# Shaping a helical minibinder for NrdR

The target was the bacterial transcriptional repressor NrdR, with this sequence: MRCPYCGNVETTVVETRESDEGDAVRRRRRCSACDKRFTTYERAELAMPAVVKKNGDRREFDREKLRASMTLALRKRNVSVDLIDAAIARIEDKVFTSGASEMSTSRIGEMVMRELKRLDKVAYVRFASVYREFEDIDAFSKLIQEI

The starting design was a 75-residue minibinder: GLFMEVIKIAIEIVKDYKRKSDNASSKKEKIRILEKAIDYFQDILGDIKGNELQKELLRQLIEILRRRVERVRNA

Modelled complex:
Amino acid sequence: MRCPYCGNVETTVVETRESDEGDAVRRRRRCSACDKRFTTYERAELAMPAVVKKNGDRREFDREKLRASMTLALRKRNVSVDLIDAAIARIEDKVFTSGASEMSTSRIGEMVMRELKRLDKVAYVRFASVYREFEDIDAFSKLIQEI
Amino acid sequence: GLFMEVIKIAIEIVKDYKRKSDNASSKKEKIRILEKAIDYFQDILGDIKGNELQKELLRQLIEILRRRVERVRNA
């Protein structure tokens, strides 16, 4: 597989793992030219559910959009690419195995927040603050007083 | 719900950085730890476009951390 960083065609697998349920193969690869590492996943190409926005609009599920959102939330954080890739794979698996033909962006957002909470609390707060709406001012003041 | 969980986690972050700062061996390192937390919250504040409630939360957390930096600096 070609290195995504420098285009060298000689990359070697340094680690292979199957998911606990046997439905995906995760591989860690290293480029022989630039020495950078990257992760690839292999799984059956089956239909993913459509993503339904709050306004009713339907979109295809987009792994790269999911990755971009998580990467932005985790910017400047010390979280490895392997951990990010594993989190994305878990979200994709939940979306796929839901058995639904559709899934709301709100439900996907909840999955992202669960993964970010596990990965990094600052990224969790960033994602929630930017992408979710909050309604209740009064409870906030009490919690701040305890700091 | 969700708002309360986010607030509680943000407060945990502040407490964690205060604890790390308290455990640091030098005044310079104590301040560095606290300023790192301030930088993270300032970055988040800059990302928010329309949620004034969340902006105010972050401003208050930043101010708490800034007051602690001054206490360490003046100690």

The site on NrdR had two chemical characters. One part was rich in positive charge, from Arg75, Lys76, Arg77, Lys117, Lys121 and Arg126. The other was largely hydrophobic, and included Val122, Tyr124, Val125, Ala128, Phe134, Phe140, Leu143, Ile144 and Ile147. The binder's first helix spanned both parts, its second faced Arg126 and the loop around Lys76, and its third lay against the region around Phe140.

All structures and effects on binding described here came from a structure prediction model, not from laboratory measurements. Each candidate was compared with the parent sequence, meaning the best design up to that point.

## 1. Leu2 to Arg and Glu56 to Asn

Per the model, swapping Leu2 to Arg and Glu56 to Asn moved binding neither up nor down to any clear degree. Leu2, at the start of the binder's first helix, had rested against the target's Met113, Arg132 and Phe134. Arginine instead formed a salt bridge with the target's Glu110, but also brought its positive charge close to Arg132.

On the binder's third helix, Glu56 had only grazed NrdR's Phe140, and asparagine made no lasting contact. Gains and losses may have cancelled, though the swaps were not tested separately. The starting design remained the parent sequence.

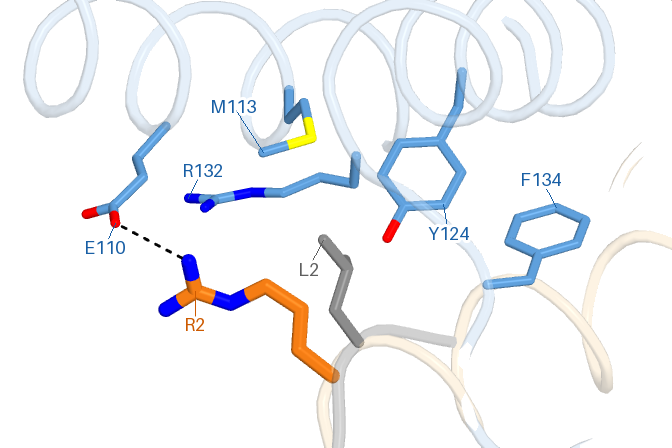
Leu2 to Arg, with the old side chain in gray, the new one in orange, and target residues including Glu110, Met113, Arg132 and Phe134 in blue. In every panel, a dashed line is a polar contact in that particular model; a bond that most other predictions lack is treated as absent in the text.

## 2. Ile9 to Leu

Changing Ile9 to Leu was predicted to lower binding sharply. From the first helix, Ile9 had nestled against the target's Lys117, Lys121 and Tyr124. With leucine there, the model could no longer place the binder reliably.

Lysine has a long hydrocarbon stem below its charged tip, so lysines and a tyrosine ring can cradle a hydrophobic side chain. Leucine matches isoleucine in size but branches one carbon farther from the backbone, which suggests that this spot was sensitive to shape. Ile9 stayed.

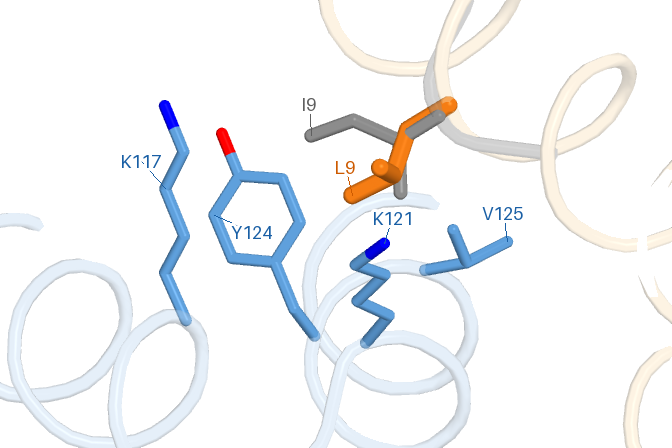
Ile9 to Leu, beside the target's Lys117, Lys121, Tyr124 and Val125.

## 3. Ile44 to Tyr and Leu61 to Val

Together, Ile44 to Tyr and Leu61 to Val made the design a far worse predicted binder. Ile44 on the second helix had leaned on the target's Arg126, and Leu61 on the third had met the target's Ile144. The candidate had no trustworthy docked position.

Tyrosine may have been too bulky, or valine too short to reach its partner, but neither can be blamed individually. Both swaps were dropped.

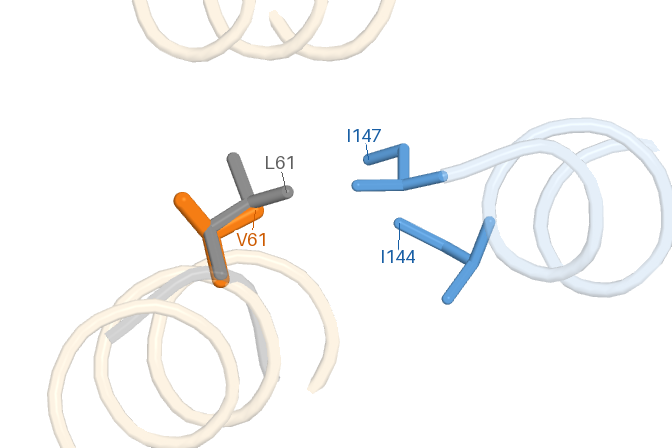
Leu61 to Val, laid onto the earlier design's pose, near the target's Ile144 and Ile147.

## 4. Asp47 to Glu

After the swap of Asp47 to Glu, modelled binding moved upward relative to the parent sequence. Asp47, on the second helix, had formed salt bridges with the target's Arg75 and Arg126, and glutamate kept the same partners. Its extra methylene group may have let the negative charge meet those arginines at a more comfortable distance or angle.

Elsewhere, the binder's Tyr17 gained a hydrogen bond to NrdR's Arg77, while its Ala10, Ile11 and Lys18 lost their hold on the target's Val125, Leu143 and Ile147, respectively. This candidate became the parent sequence.

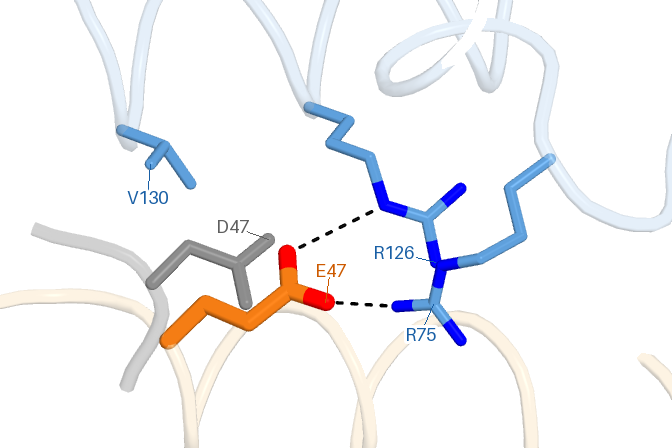
Asp47 to Glu, with the target's Arg75, Arg126 and Val130.

## 5. Glu5 to Phe

Introducing the Glu5 to Phe swap greatly lowered computed binding. Glu5, on the first helix, had made a salt bridge with the target's Lys117 and a hydrogen bond to its Tyr124. Phenylalanine found no stable partner, and the binder settled into a different pose.

A nonpolar ring can supply neither interaction, so the swap probably removed an anchor that helped position the helix. Glu5 was retained.

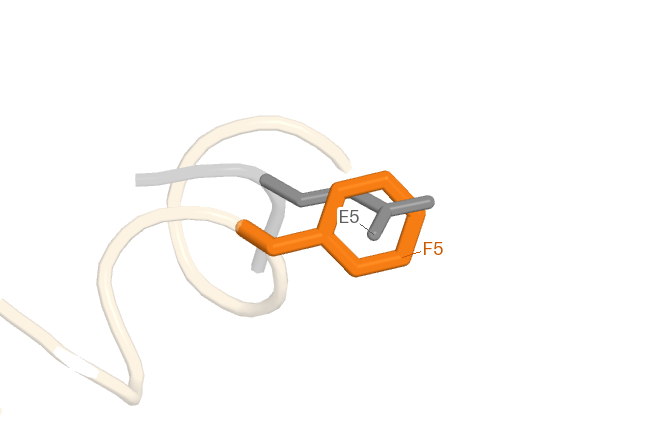
Glu5 to Phe, with the old binder laid onto the new pose.

## 6. Ile13 to Tyr and Tyr40 to Trp

With Ile13 to Tyr and Tyr40 to Trp, the design was expected to bind far worse. Ile13 on the first helix had sat against the target's Lys121, Val122 and Val125. Tyr40 on the second had hydrogen-bonded to NrdR's Arg77 and the backbone of Lys76, while lying against Arg77 and Val122.

No dependable complex emerged for this candidate. Both swaps added bulk near the target's Val122, and tryptophan also lacks tyrosine's hydroxyl, so crowding and lost hydrogen bonding were both plausible causes. Neither swap was kept.

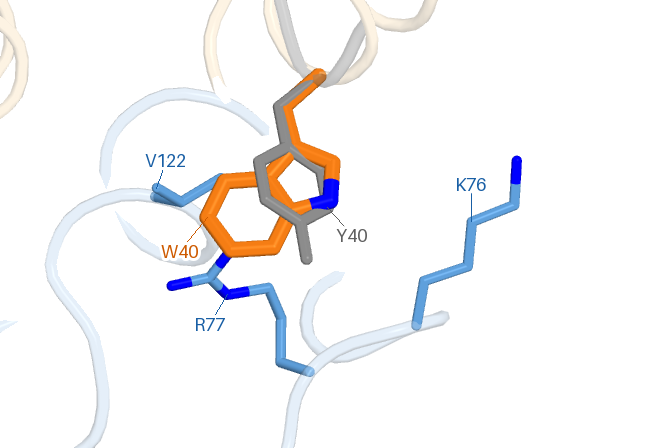
Tyr40 to Trp, laid onto the earlier design's pose, with the target's Lys76, Arg77 and Val122.

## 7. Ile9 to Thr

Per the model, binding fell far below that of the parent sequence after Ile9 to Thr. Threonine still touched the target's Lys121 and Tyr124, but traded Lys117 for Val125. The binder's Met4 and Leu53 picked up contacts with NrdR's Ala139 and Ile137, while its Tyr17 and Tyr40 lost hydrogen bonds to Arg77 and the Lys76 backbone.

Threonine branches like isoleucine but is smaller and polar. Taken with the leucine result, this suggested that position 9 needed both isoleucine's shape and its hydrophobic bulk. The parent sequence was unchanged.

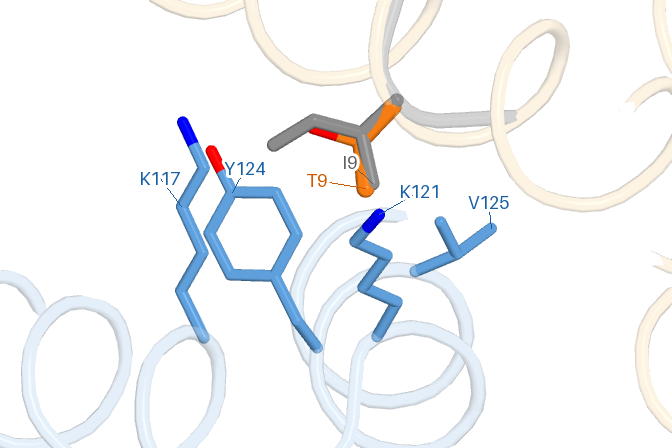
Ile9 to Thr, with the old binder laid onto the new pose beside the target's Lys117, Lys121, Tyr124 and Val125.

## 8. Val6 to Trp

Swapping Val6 to Trp was predicted to lower binding. Val6, on the first helix, had fitted against the target's Tyr124 and Ala128. Tryptophan spread across Val125, Ala128, Ser129 and Phe134, and hydrogen-bonded to the backbone of Val125.

The binder's Ile11, Lys18 and Glu47 also gained contacts, but its Glu5 and Gln54 lost hydrogen bonds to the target's Tyr124 and Ser129. The large ring may have won its extra surface at the expense of more useful polar interactions nearby. Val6 stayed.

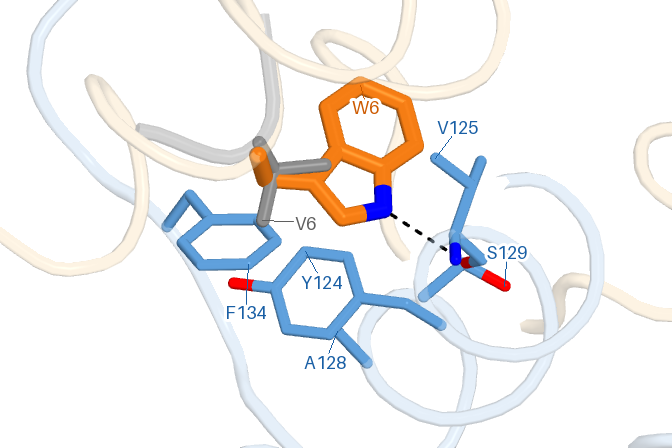
Val6 to Trp, with the old binder laid onto the new pose among the target's Tyr124, Val125, Ala128, Ser129 and Phe134.

## 9. Glu47 to Val

Glu47 to Val made the design a much weaker binder in the prediction. Glutamate had paired with the target's Arg75 and Arg126, whereas the valine candidate could not be docked with any certainty. A short, uncharged side chain presumably left those arginines without a counter-charge. The swap was discarded.

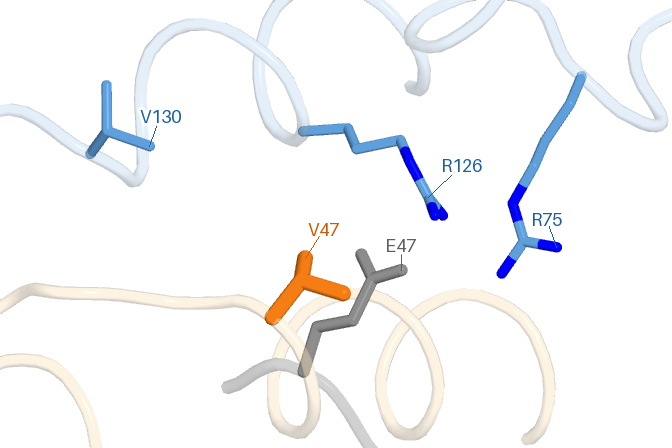
Glu47 to Val, near the target's Arg75, Arg126 and Val130.

## 10. Glu47 to Ile

Relative to the parent sequence, computed binding dropped steeply after Glu47 to Ile. Isoleucine cannot reproduce glutamate's salt bridges to the target's Arg75 and Arg126, and the binder's placement was again uncertain.

Both acids had supported a complex here and neither hydrophobic residue did, pointing to negative charge as the main requirement, with length as a refinement. Glu47 remained.

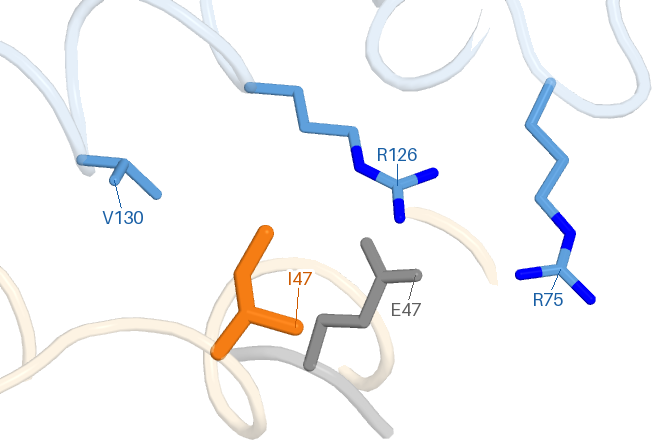
Glu47 to Ile, near the target's Arg75, Arg126 and Val130.

## 11. Glu5 to Asp

Changing Glu5 to Asp was expected to lower binding severely. Glutamate had linked the target's Lys117 and Tyr124, but with aspartate the model found no convincing arrangement of the two proteins.

The charge was unchanged, so the likely problem was reach. Alongside the phenylalanine result, this implied that position 5 needed a carboxylate held at glutamate's distance from the helix. The swap was not kept.

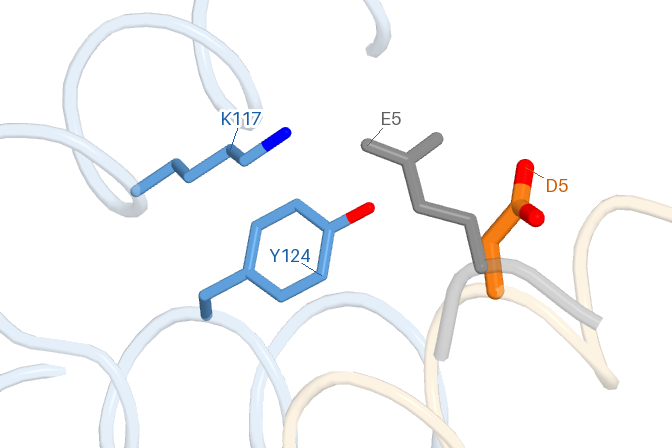
Glu5 to Asp, laid onto the earlier design's pose, with the target's Lys117 and Tyr124.

## 12. Ala10 to Ile

In the model, Ala10 to Ile made the design bind far worse. Ala10, on the first helix, had only brushed the target's Val125, and the isoleucine candidate had no well-defined binding mode.

A light contact need not mean there is room to spare. Alanine may have suited this position because its small size let the helix lie close to NrdR. It stayed in the parent sequence.

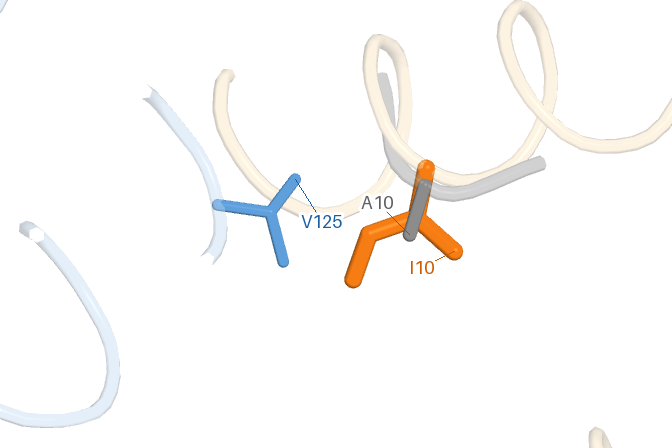
Ala10 to Ile, laid onto the earlier design's pose, next to the target's Val125.

## 13. Glu12 to Phe

Predicted binding moved sharply downward after Glu12 to Phe. Glu12, also on the first helix, had formed a salt bridge with the target's Lys121. Phenylalanine made no persistent contact, and the binder adopted another pose.

As at position 5, exchanging an acid for a ring appeared to release a charge pair that had helped align the helix. Glu12 was retained.

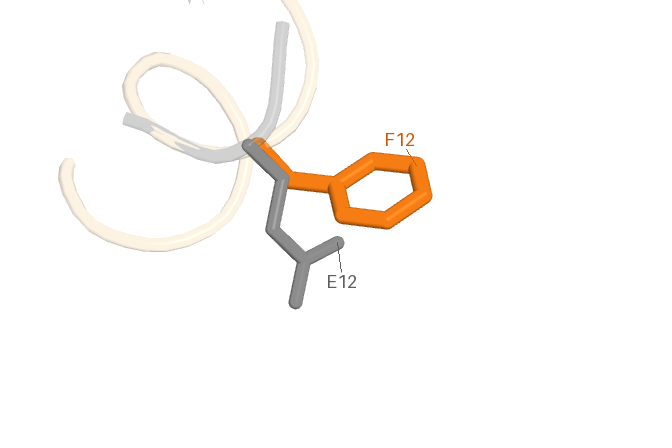
Glu12 to Phe, with the old binder laid onto the new pose.

## 14. Leu57 to Val

Introducing the Leu57 to Val swap raised predicted binding. Leu57, on the third helix, had touched the target's Phe140 in the starting design but had no consistent contact in the parent sequence. Valine sat against that ring.

The first helix gained contacts too, with Phe3 meeting NrdR's Ile137, and Val6 and Ala10 meeting its Val125. The smaller side chain may have allowed the bundle to seat more closely on the hydrophobic surface. This candidate, carrying Glu47 and Val57, became the parent sequence.

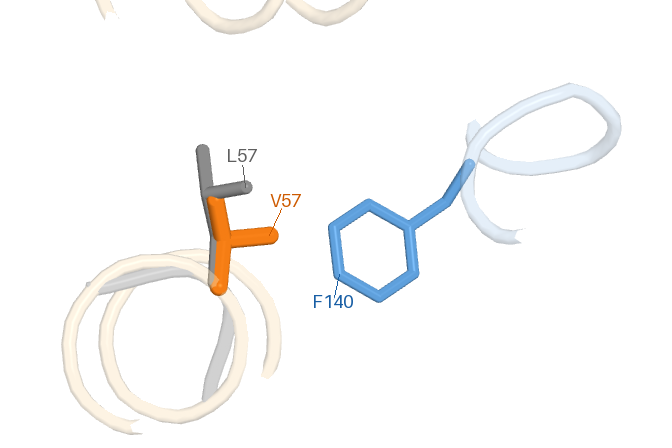
Leu57 to Val, with the old binder laid onto the new pose beside the target's Phe140.

## 15. Ile7 to Val and Leu53 to Ser

Ile7 to Val and Leu53 to Ser together made the design a far better predicted binder. Ile7 on the first helix had rested on the target's Leu143, and Leu53 on the third had rested on its Ile137. Their replacements made only glancing contact, Val7 with Phe140 and Leu143, and Ser53 with Ile137 and Phe140.

Meanwhile, the binder's Ile11 and Leu61 both came to lie against NrdR's Ile144. Trimming bulk may have helped these neighbours settle, but the contacts do not fully explain so large a gain, and neither swap was tested alone. Both were carried forward.

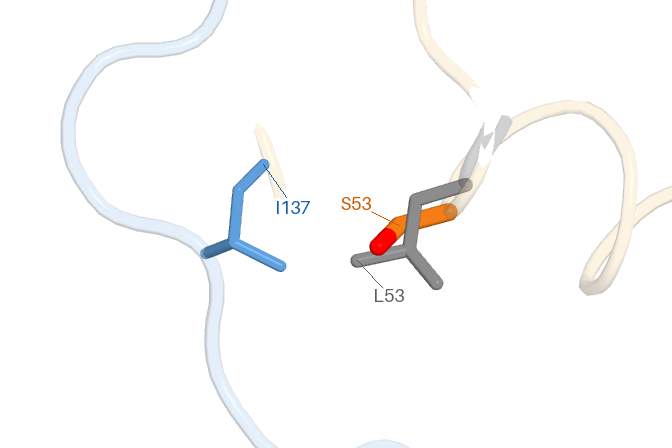
Leu53 to Ser, beside the target's Ile137.

## 16. Phe3 to Ser and Val6 to Lys

Per the model, binding after Phe3 to Ser and Val6 to Lys sank far below that of the parent sequence. Phe3 had nestled among the target's Phe134, Ile137 and Phe140, and Val6 among its Tyr124, Val125, Ala128 and Phe134. The candidate yielded no reliable complex.

Serine removed a ring from an aromatic cluster, while lysine put a charge into hydrophobic surroundings. Either could have caused the loss, and neither was kept.

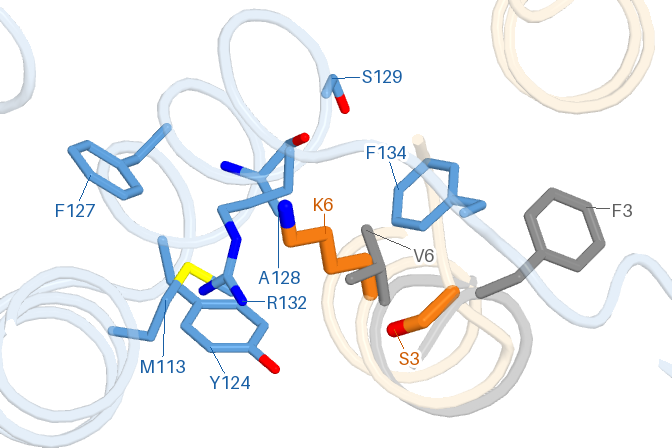
Phe3 to Ser and Val6 to Lys, laid onto the earlier design's pose, with target residues including Tyr124, Ala128, Arg132 and Phe134.

## The best design and what NrdR asked of it

The best design overall was candidate 15: GLFMEVVKIAIEIVKDYKRKSDNASSKKEKIRILEKAIDYFQDILGEIKGNESQKEVLRQLIEILRRRVERVRNA

It differed from the start by Ile7 to Val, Asp47 to Glu, Leu53 to Ser and Leu57 to Val. Its predicted binding was far better, and its interface was modelled with confidence.

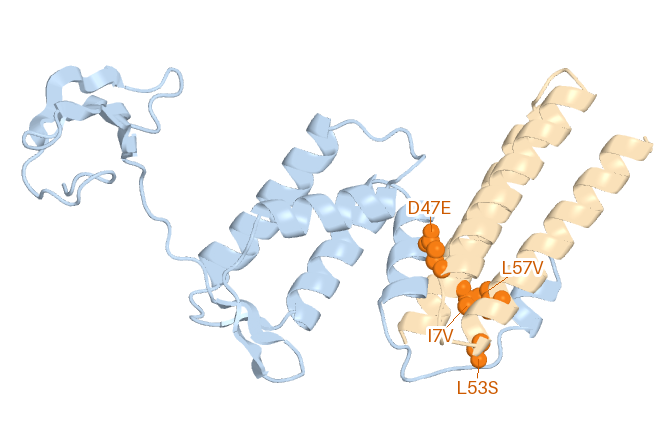
The whole final complex, with the target in pale blue, the binder in pale orange, and side chains that differ from the start as orange spheres.

The predictions favored acids facing NrdR's positive charges: binder Glu5 opposite Lys117, Glu12 opposite Lys121, and Glu47 opposite Arg75 and Arg126. Glutamate outranked aspartate at positions 5 and 47, and hydrophobic replacements fared badly at all three.

Along the first helix, they favored closely fitted hydrophobic residues, namely valine at 6, isoleucine at 9 and alanine at 10. The binder's Phe3, Ile13, Tyr40, Ile44 and Leu61 also carried the interface, although the case for keeping them rested on paired swaps. Facing the target's Ile137, Phe140 and Leu143, smaller side chains were preferred, with valine at 57 and the combination of Val7 and Ser53.

The changes to avoid, according to the model, were removing or shortening the anchoring glutamates, adding bulk at positions 6 and 10, and altering Ile9, even to a residue as similar as leucine.